How can a small helical binder cover exposed hydrophobic side chains while accommodating the charged groups around them? That is the problem posed by this site on a UBN2 domain-containing protein from rosids, where mostly helical segments display leucine, isoleucine and phenylalanine alongside lysine and arginine.

The target sequence, possibly one domain of the protein: MSAIRDRNNELLLILKCKTMSEFQQYKDTFLARVMHRSDRNSSFWKEIFFSSLPHLFGEKVRNKIKQKYRGLIPYDNCTYGDLISEINAVGIELCNDLKLRKQIKRERLTSKRRIRRIL

The starting 64-residue minibinder: SDEDKEKLLEAIDYYLEYEEMEESGEADEDEVEEVYDKAVDAFDEVDGNGDEIADLLKEVLENQ

Backbone model:
């Protein structure tokens, strides 16, 4: 019982990226470990690479790639470098969203202050 | 700078937390706004225009 549970726990714990602040360490560790495997370029390990990212971030990356390739992720035609480039593209999109939402937030707070002063 | 890179990733992480809270619908609106404000505050501490932000992200996400 404990040997099976220990193996499963090792698999679950080793390959997680809980926050994007940890991404560089996660990436370096994952790549160093996967490069020793004969199946390192399989779709399985490339999918694990994404699935260990923060949930919503990983989903955004997958959806972005699927939009480019008619609903598929062409893992067989992608390097890990290609996958990381898509991760960067999503990061840029989130920053652009932050800029936009910052403007909307500022307008909302300004309206709130005007209403309070009238009352 | 290394501080800008850390703040940029912090902003992204708070923004993802904000989105998770919004999708779940379980968090109080004041709690959701507080997390969103942390994301904006962290992002405001990063110097640069859009191109400089993109270069910083490339350094922390694509590069060593």
């Amino acid at each position: 019982m404990s040997a099976i549970r220990d193996r499963n726990n090792e698999l679950l714990l080793i390959l997680k990226c809980k926050t994007m602040s940890e991404f560089q360490q996660y990436k370096d560790t994952f790549l160093a470990r996967v490069m020793h495997r004969s199946d390192r370029n399989s779709s399985f390990w490339k999918e694990i690479f994404f699935s260990s990212l923060p949930h919503l971030f990983g989903e955004k990356v997958r959806n972005k790639i699927k939009q480019k390739y008619r609903g598929l992720i062409p893992y067989d035609n992608c390097t890990y470098g290609d996958l990381i480039s898509e991760i960067n593209a999503v990061g840029i999109e989130l920053c652009n969203d932050l800029k936009l939402r910052k403007q909307i937030k500022r307008e909302r707070l300004t309206s709130k202050r005007r209403i309070r002063r009238i009352l | 700078s290394d501080e800008d890179k850390e703040k940029l990733l912090e902003a992204i992480d708070y923004y993802l937390e904000y989105e998770e809270m919004e999708e779940s619908g379980e968090a109080d609106e004041d709690e959701v706004e507080e997390v969103y404000d942390k994301a904006v505050d962290a992002f405001d501490e990063v110097d640069g225009n859009g191109d400089e932000i993109a270069d910083l992200l490339k350094e922390v996400l694509e590069n060593q």

Nothing here is measured in a laboratory; structures and outcomes alike are computed predictions. Each candidate adds a mutation to the working design, the best binder so far, and is compared with it.

What does L61->F do in binder helix 3, where leucine rests against target F23?

The candidate ranks higher and becomes the working design. The new ring keeps target F23 and also reaches M20, I87 and N88. It probably fills space that leucine leaves open, outweighing a lost hydrogen bond between binder E62 and target S85.

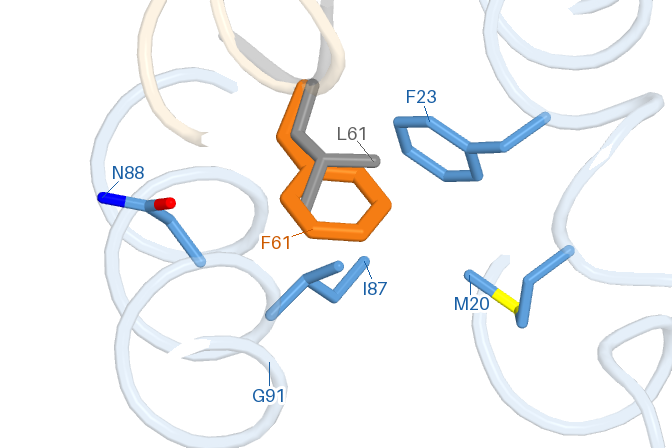
L61->F near target M20, F23, I87 and N88, with the old side chain gray, the new one orange and target residues blue. Throughout, dashed lines are the polar contacts of just the one model drawn; only those that persist from model to model count as bonds in the text.

What about E33->Q in helix 2, where glutamate lies against target R114 and forms a salt bridge?

The ranking is about the same, so E33 stays. Glutamine makes no lasting target contact, which suggests that the salt bridge contributes little, as is common for charge pairs exposed to water.

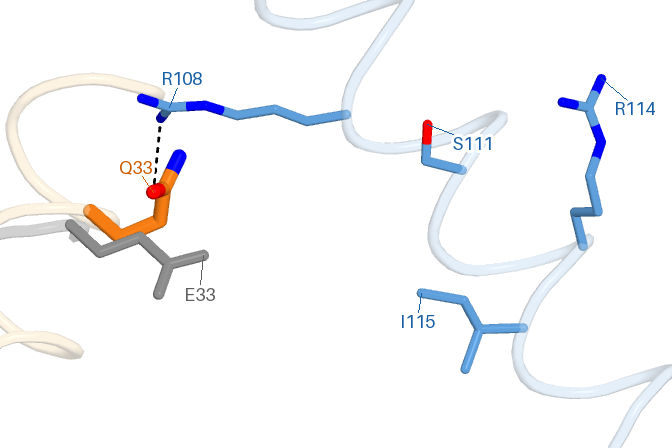
E33->Q with target R108, S111, R114 and I115.

How does E19->L fare in helix 1, replacing a glutamate paired with target K60?

It ranks higher and is carried forward. Leucine meets target L56, while binder L16 regains target L94 and binder Y18 engages target R101; a few contacts elsewhere drop out. Covering this hydrophobic patch appears to be worth more than the salt bridge.

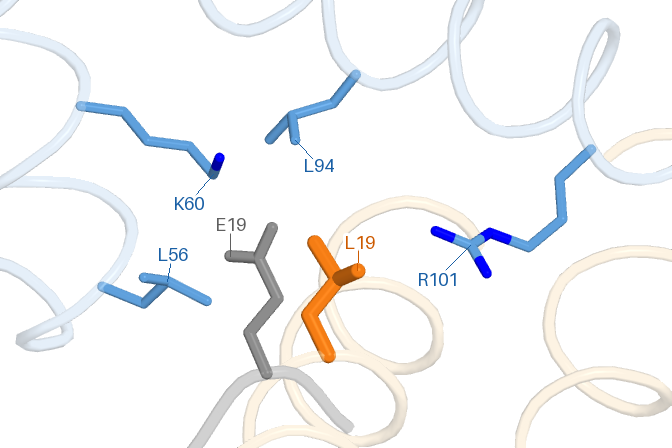
E19->L with target L56, K60, L94 and R101.

Binder D13 in helix 1 touches target T19 and M20, and hydrogen bonds to S21 and the backbone of M20 and S21. What follows from D13->L?

This candidate ranks lower and is set aside. Leucine touches target M20 and P54, but the hydrogen bonds are gone. Aspartate likely caps the start of the target helix, satisfying backbone NH groups as a hydrocarbon cannot.

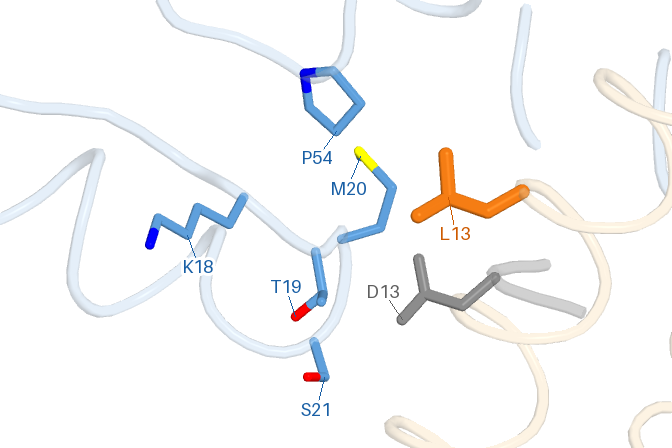
D13->L with target T19, M20, S21 and P54.

What happens with Y15->F in helix 1, where tyrosine lies across target L94, D97 and L98 and hydrogen bonds to R101?

The rank hardly moves, and tyrosine is retained. Phenylalanine touches all the same residues without the hydrogen bond, so the hydroxyl seems dispensable.

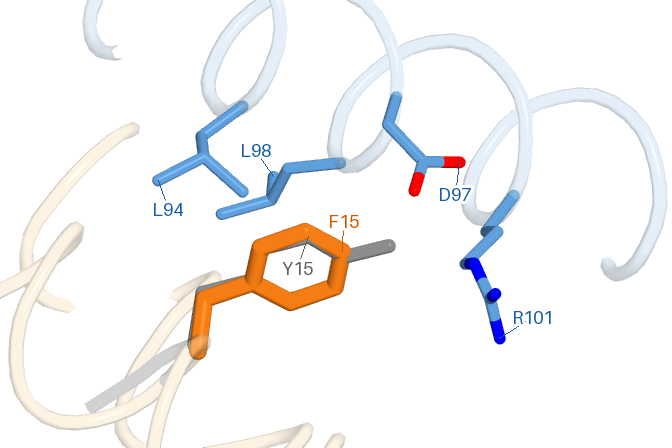
Y15->F with target L94, D97, L98 and R101.

How does L9->I compare, at a helix 1 position touching target M20 and S21?

It ranks about level, leaving L9 in place. Isoleucine keeps both contacts, suggesting that either branching pattern fits at this size.

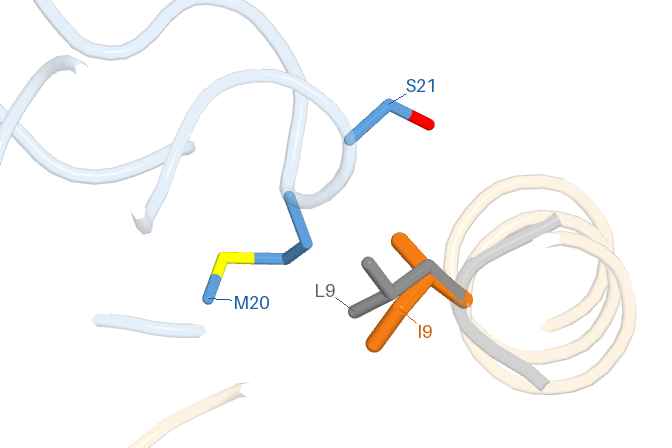
L9->I with target M20 and S21.

What comes of E62->N in helix 3, where glutamate leans on target I84?

The result ranks lower, so E62 remains. Asparagine only grazes target I84. Its shorter reach may be responsible, although the mutation also removes a negative charge and the effects cannot be separated.

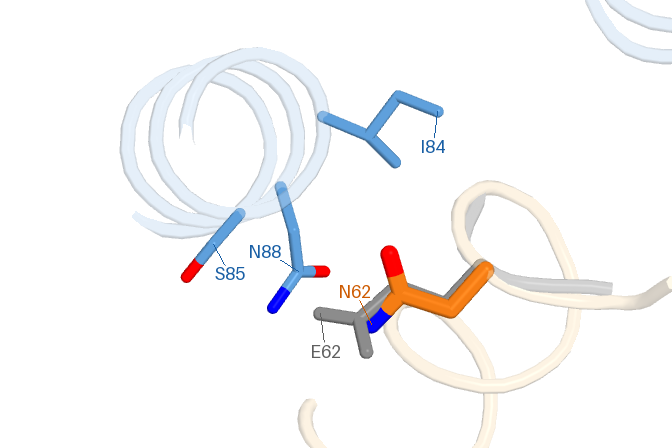
E62->N with target I84, S85 and N88.

What if L9->F puts a ring where leucine meets target M20 and S21?

The candidate ranks far lower and is dropped. Phenylalanine contacts target M20, F23 and F57, while binder I12, L19 and K58 lose their respective contacts with target M20, L56 and N88. New contacts form near the binder's N-terminus, suggesting that the bulky ring shifts how the binder sits.

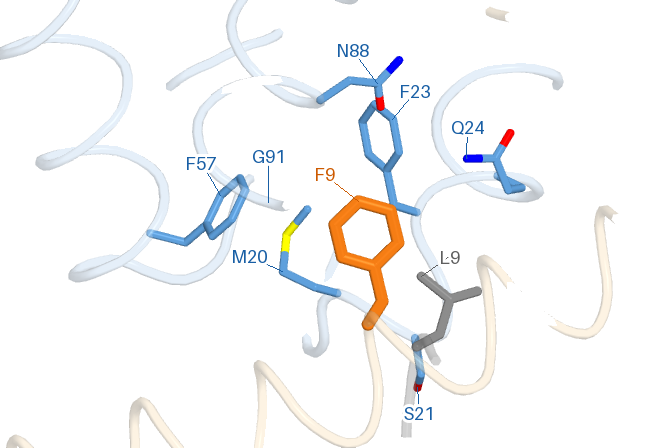
L9->F with target M20, S21, F23 and F57.

Does E6->I change anything, at a helix 1 position without a persistent target contact?

The ranking is essentially unchanged, and E6 stays. Isoleucine finds no steady partner either, presumably because it lies too far from the target.

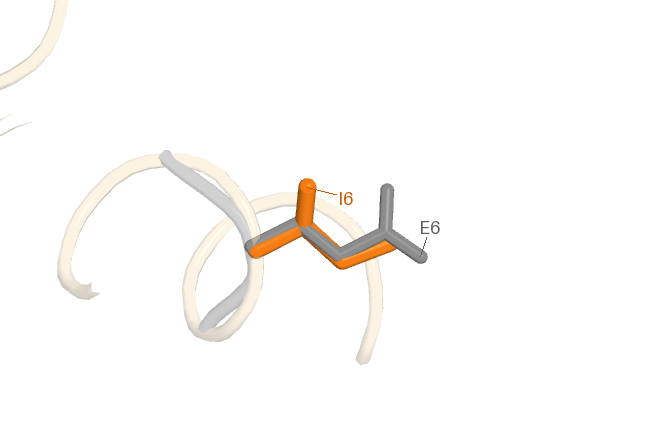
E6->I, with no target residue close enough to be drawn.

Binder Y18 in helix 1 rests against target R101 and hydrogen bonds to it. How does Y18->E perform?

It comes out about even and is not adopted. Glutamate forms a salt bridge with the same arginine, apparently a fair exchange. Binder E23 also comes close to the like-charged target E59, which could offset any gain.

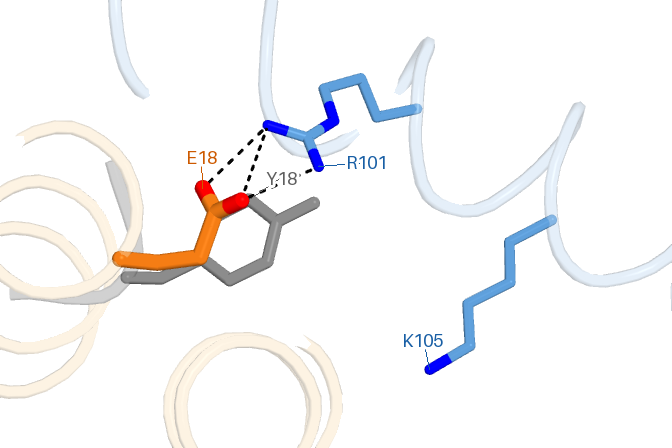
Y18->E with target R101 and K105.

What does L9->R bring to leucine's spot beside target M20 and S21?

This one ranks lower, and leucine is kept. Arginine touches target S21 but loses M20. Together with the isoleucine and phenylalanine results, this points to a preference for a medium-sized aliphatic side chain.

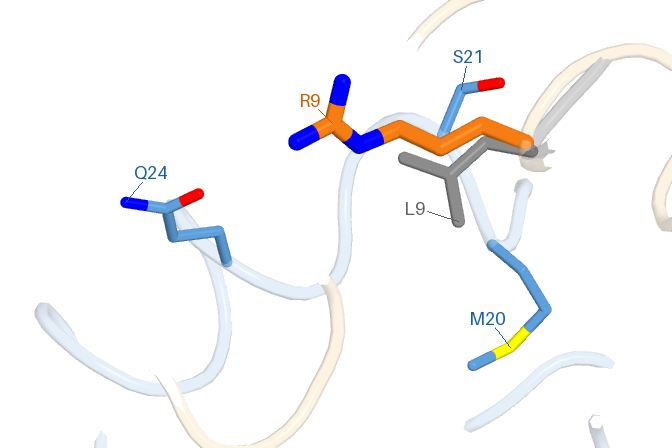
L9->R with target M20, S21 and Q24.

What is the effect of K58->T in helix 3, where the binder backbone hydrogen bonds to target N88?

The two designs rank alike, so K58 remains. Threonine preserves the backbone bond and adds another hydrogen bond to target N88. The extra bond may do little more than replace one with water.

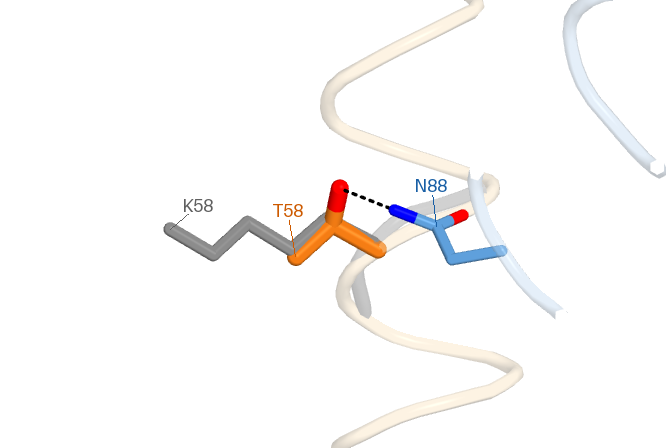
K58->T with target N88.

Where does Y15->G land, given tyrosine's contacts with target L94, D97, L98 and R101?

It ranks far lower and is discarded. Glycine holds no steady contact, and binder F43 also loses target L98. Since phenylalanine is tolerated, the ring's packing is probably what matters, though glycine may also destabilize the binder helix.

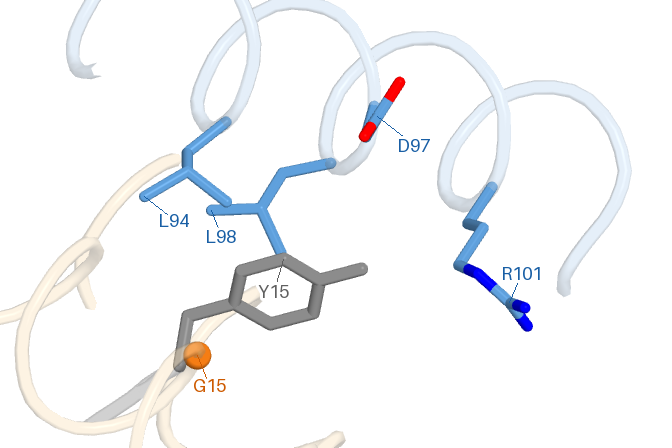
Y15->G with target L94, D97, L98 and R101.

How does L57->I turn out in helix 3, where leucine touches target I92?

The candidate ranks lower, leaving L57 in place. Isoleucine reaches target N88, G91 and C95 as well as I92, so the contacts do not explain the drop. One possibility is that branching near the backbone suits this helix less well.

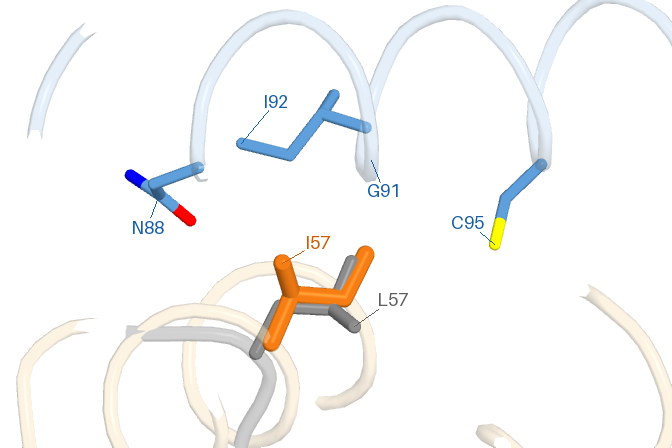
L57->I with target N88, G91, I92 and C95.

Binder Y36 in helix 2 lies along target R101, K102 and K105 and hydrogen bonds to the backbone of L98 and K102. What does Y36->E do?

The rank stays about the same, and Y36 is retained. Glutamate forms a salt bridge with target R101, while binder E22 and E33 lose theirs with target R101 and K105, respectively. Gains and losses may roughly cancel.

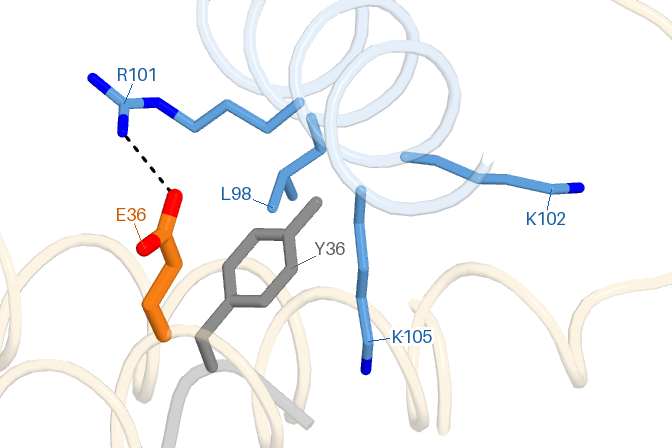
Y36->E with target L98, R101, K102 and K105.

How does Y36->V compare, replacing that same tyrosine against target L98, R101, K102 and K105?

It ranks about equal to the working design, which stays as it is. Valine merely brushes target R101. With both valine and glutamate tolerated, tyrosine's extensive contacts appear to contribute little overall.

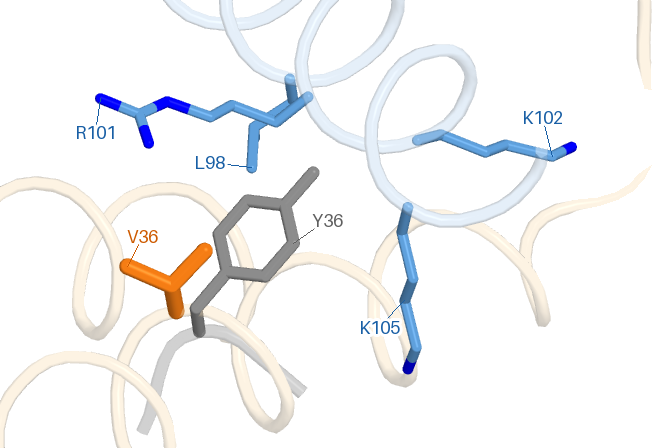
Y36->V with target L98, R101, K102 and K105.

The best design overall carries L61->F and E19->L. It ranks far higher than the start, and its interface is predicted with confidence.

Its sequence: SDEDKEKLLEAIDYYLEYLEMEESGEADEDEVEEVYDKAVDAFDEVDGNGDEIADLLKEVFENQ

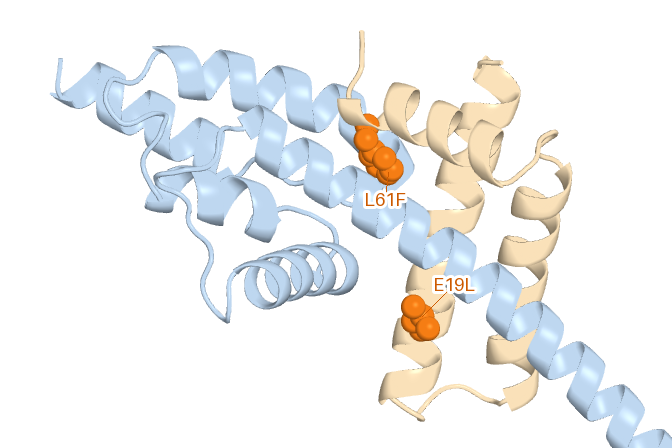
The final complex, with the target pale blue, the binder pale orange and side chains that differ from the start as orange spheres.

What, then, does this target want from a binder?

The predictions favor well-fitted hydrophobic side chains: phenylalanine at binder position 61 against target M20, F23 and I87, leucine at 19 against target L56, and an aromatic ring at 15 across target L94 and L98. Binder position 9 does best with leucine or isoleucine, and 57 with leucine. Among the binder's polar residues, the predictions favor keeping D13, which bonds to the target backbone, and E62, which reaches target I84.

They disfavor phenylalanine or arginine at binder position 9, leucine at 13, glycine at 15, isoleucine at 57 and asparagine at 62. Positions 6, 18, 33, 36 and 58 tolerate the substitutions tried, so an added contact or hydrogen bond does not by itself mean stronger predicted binding.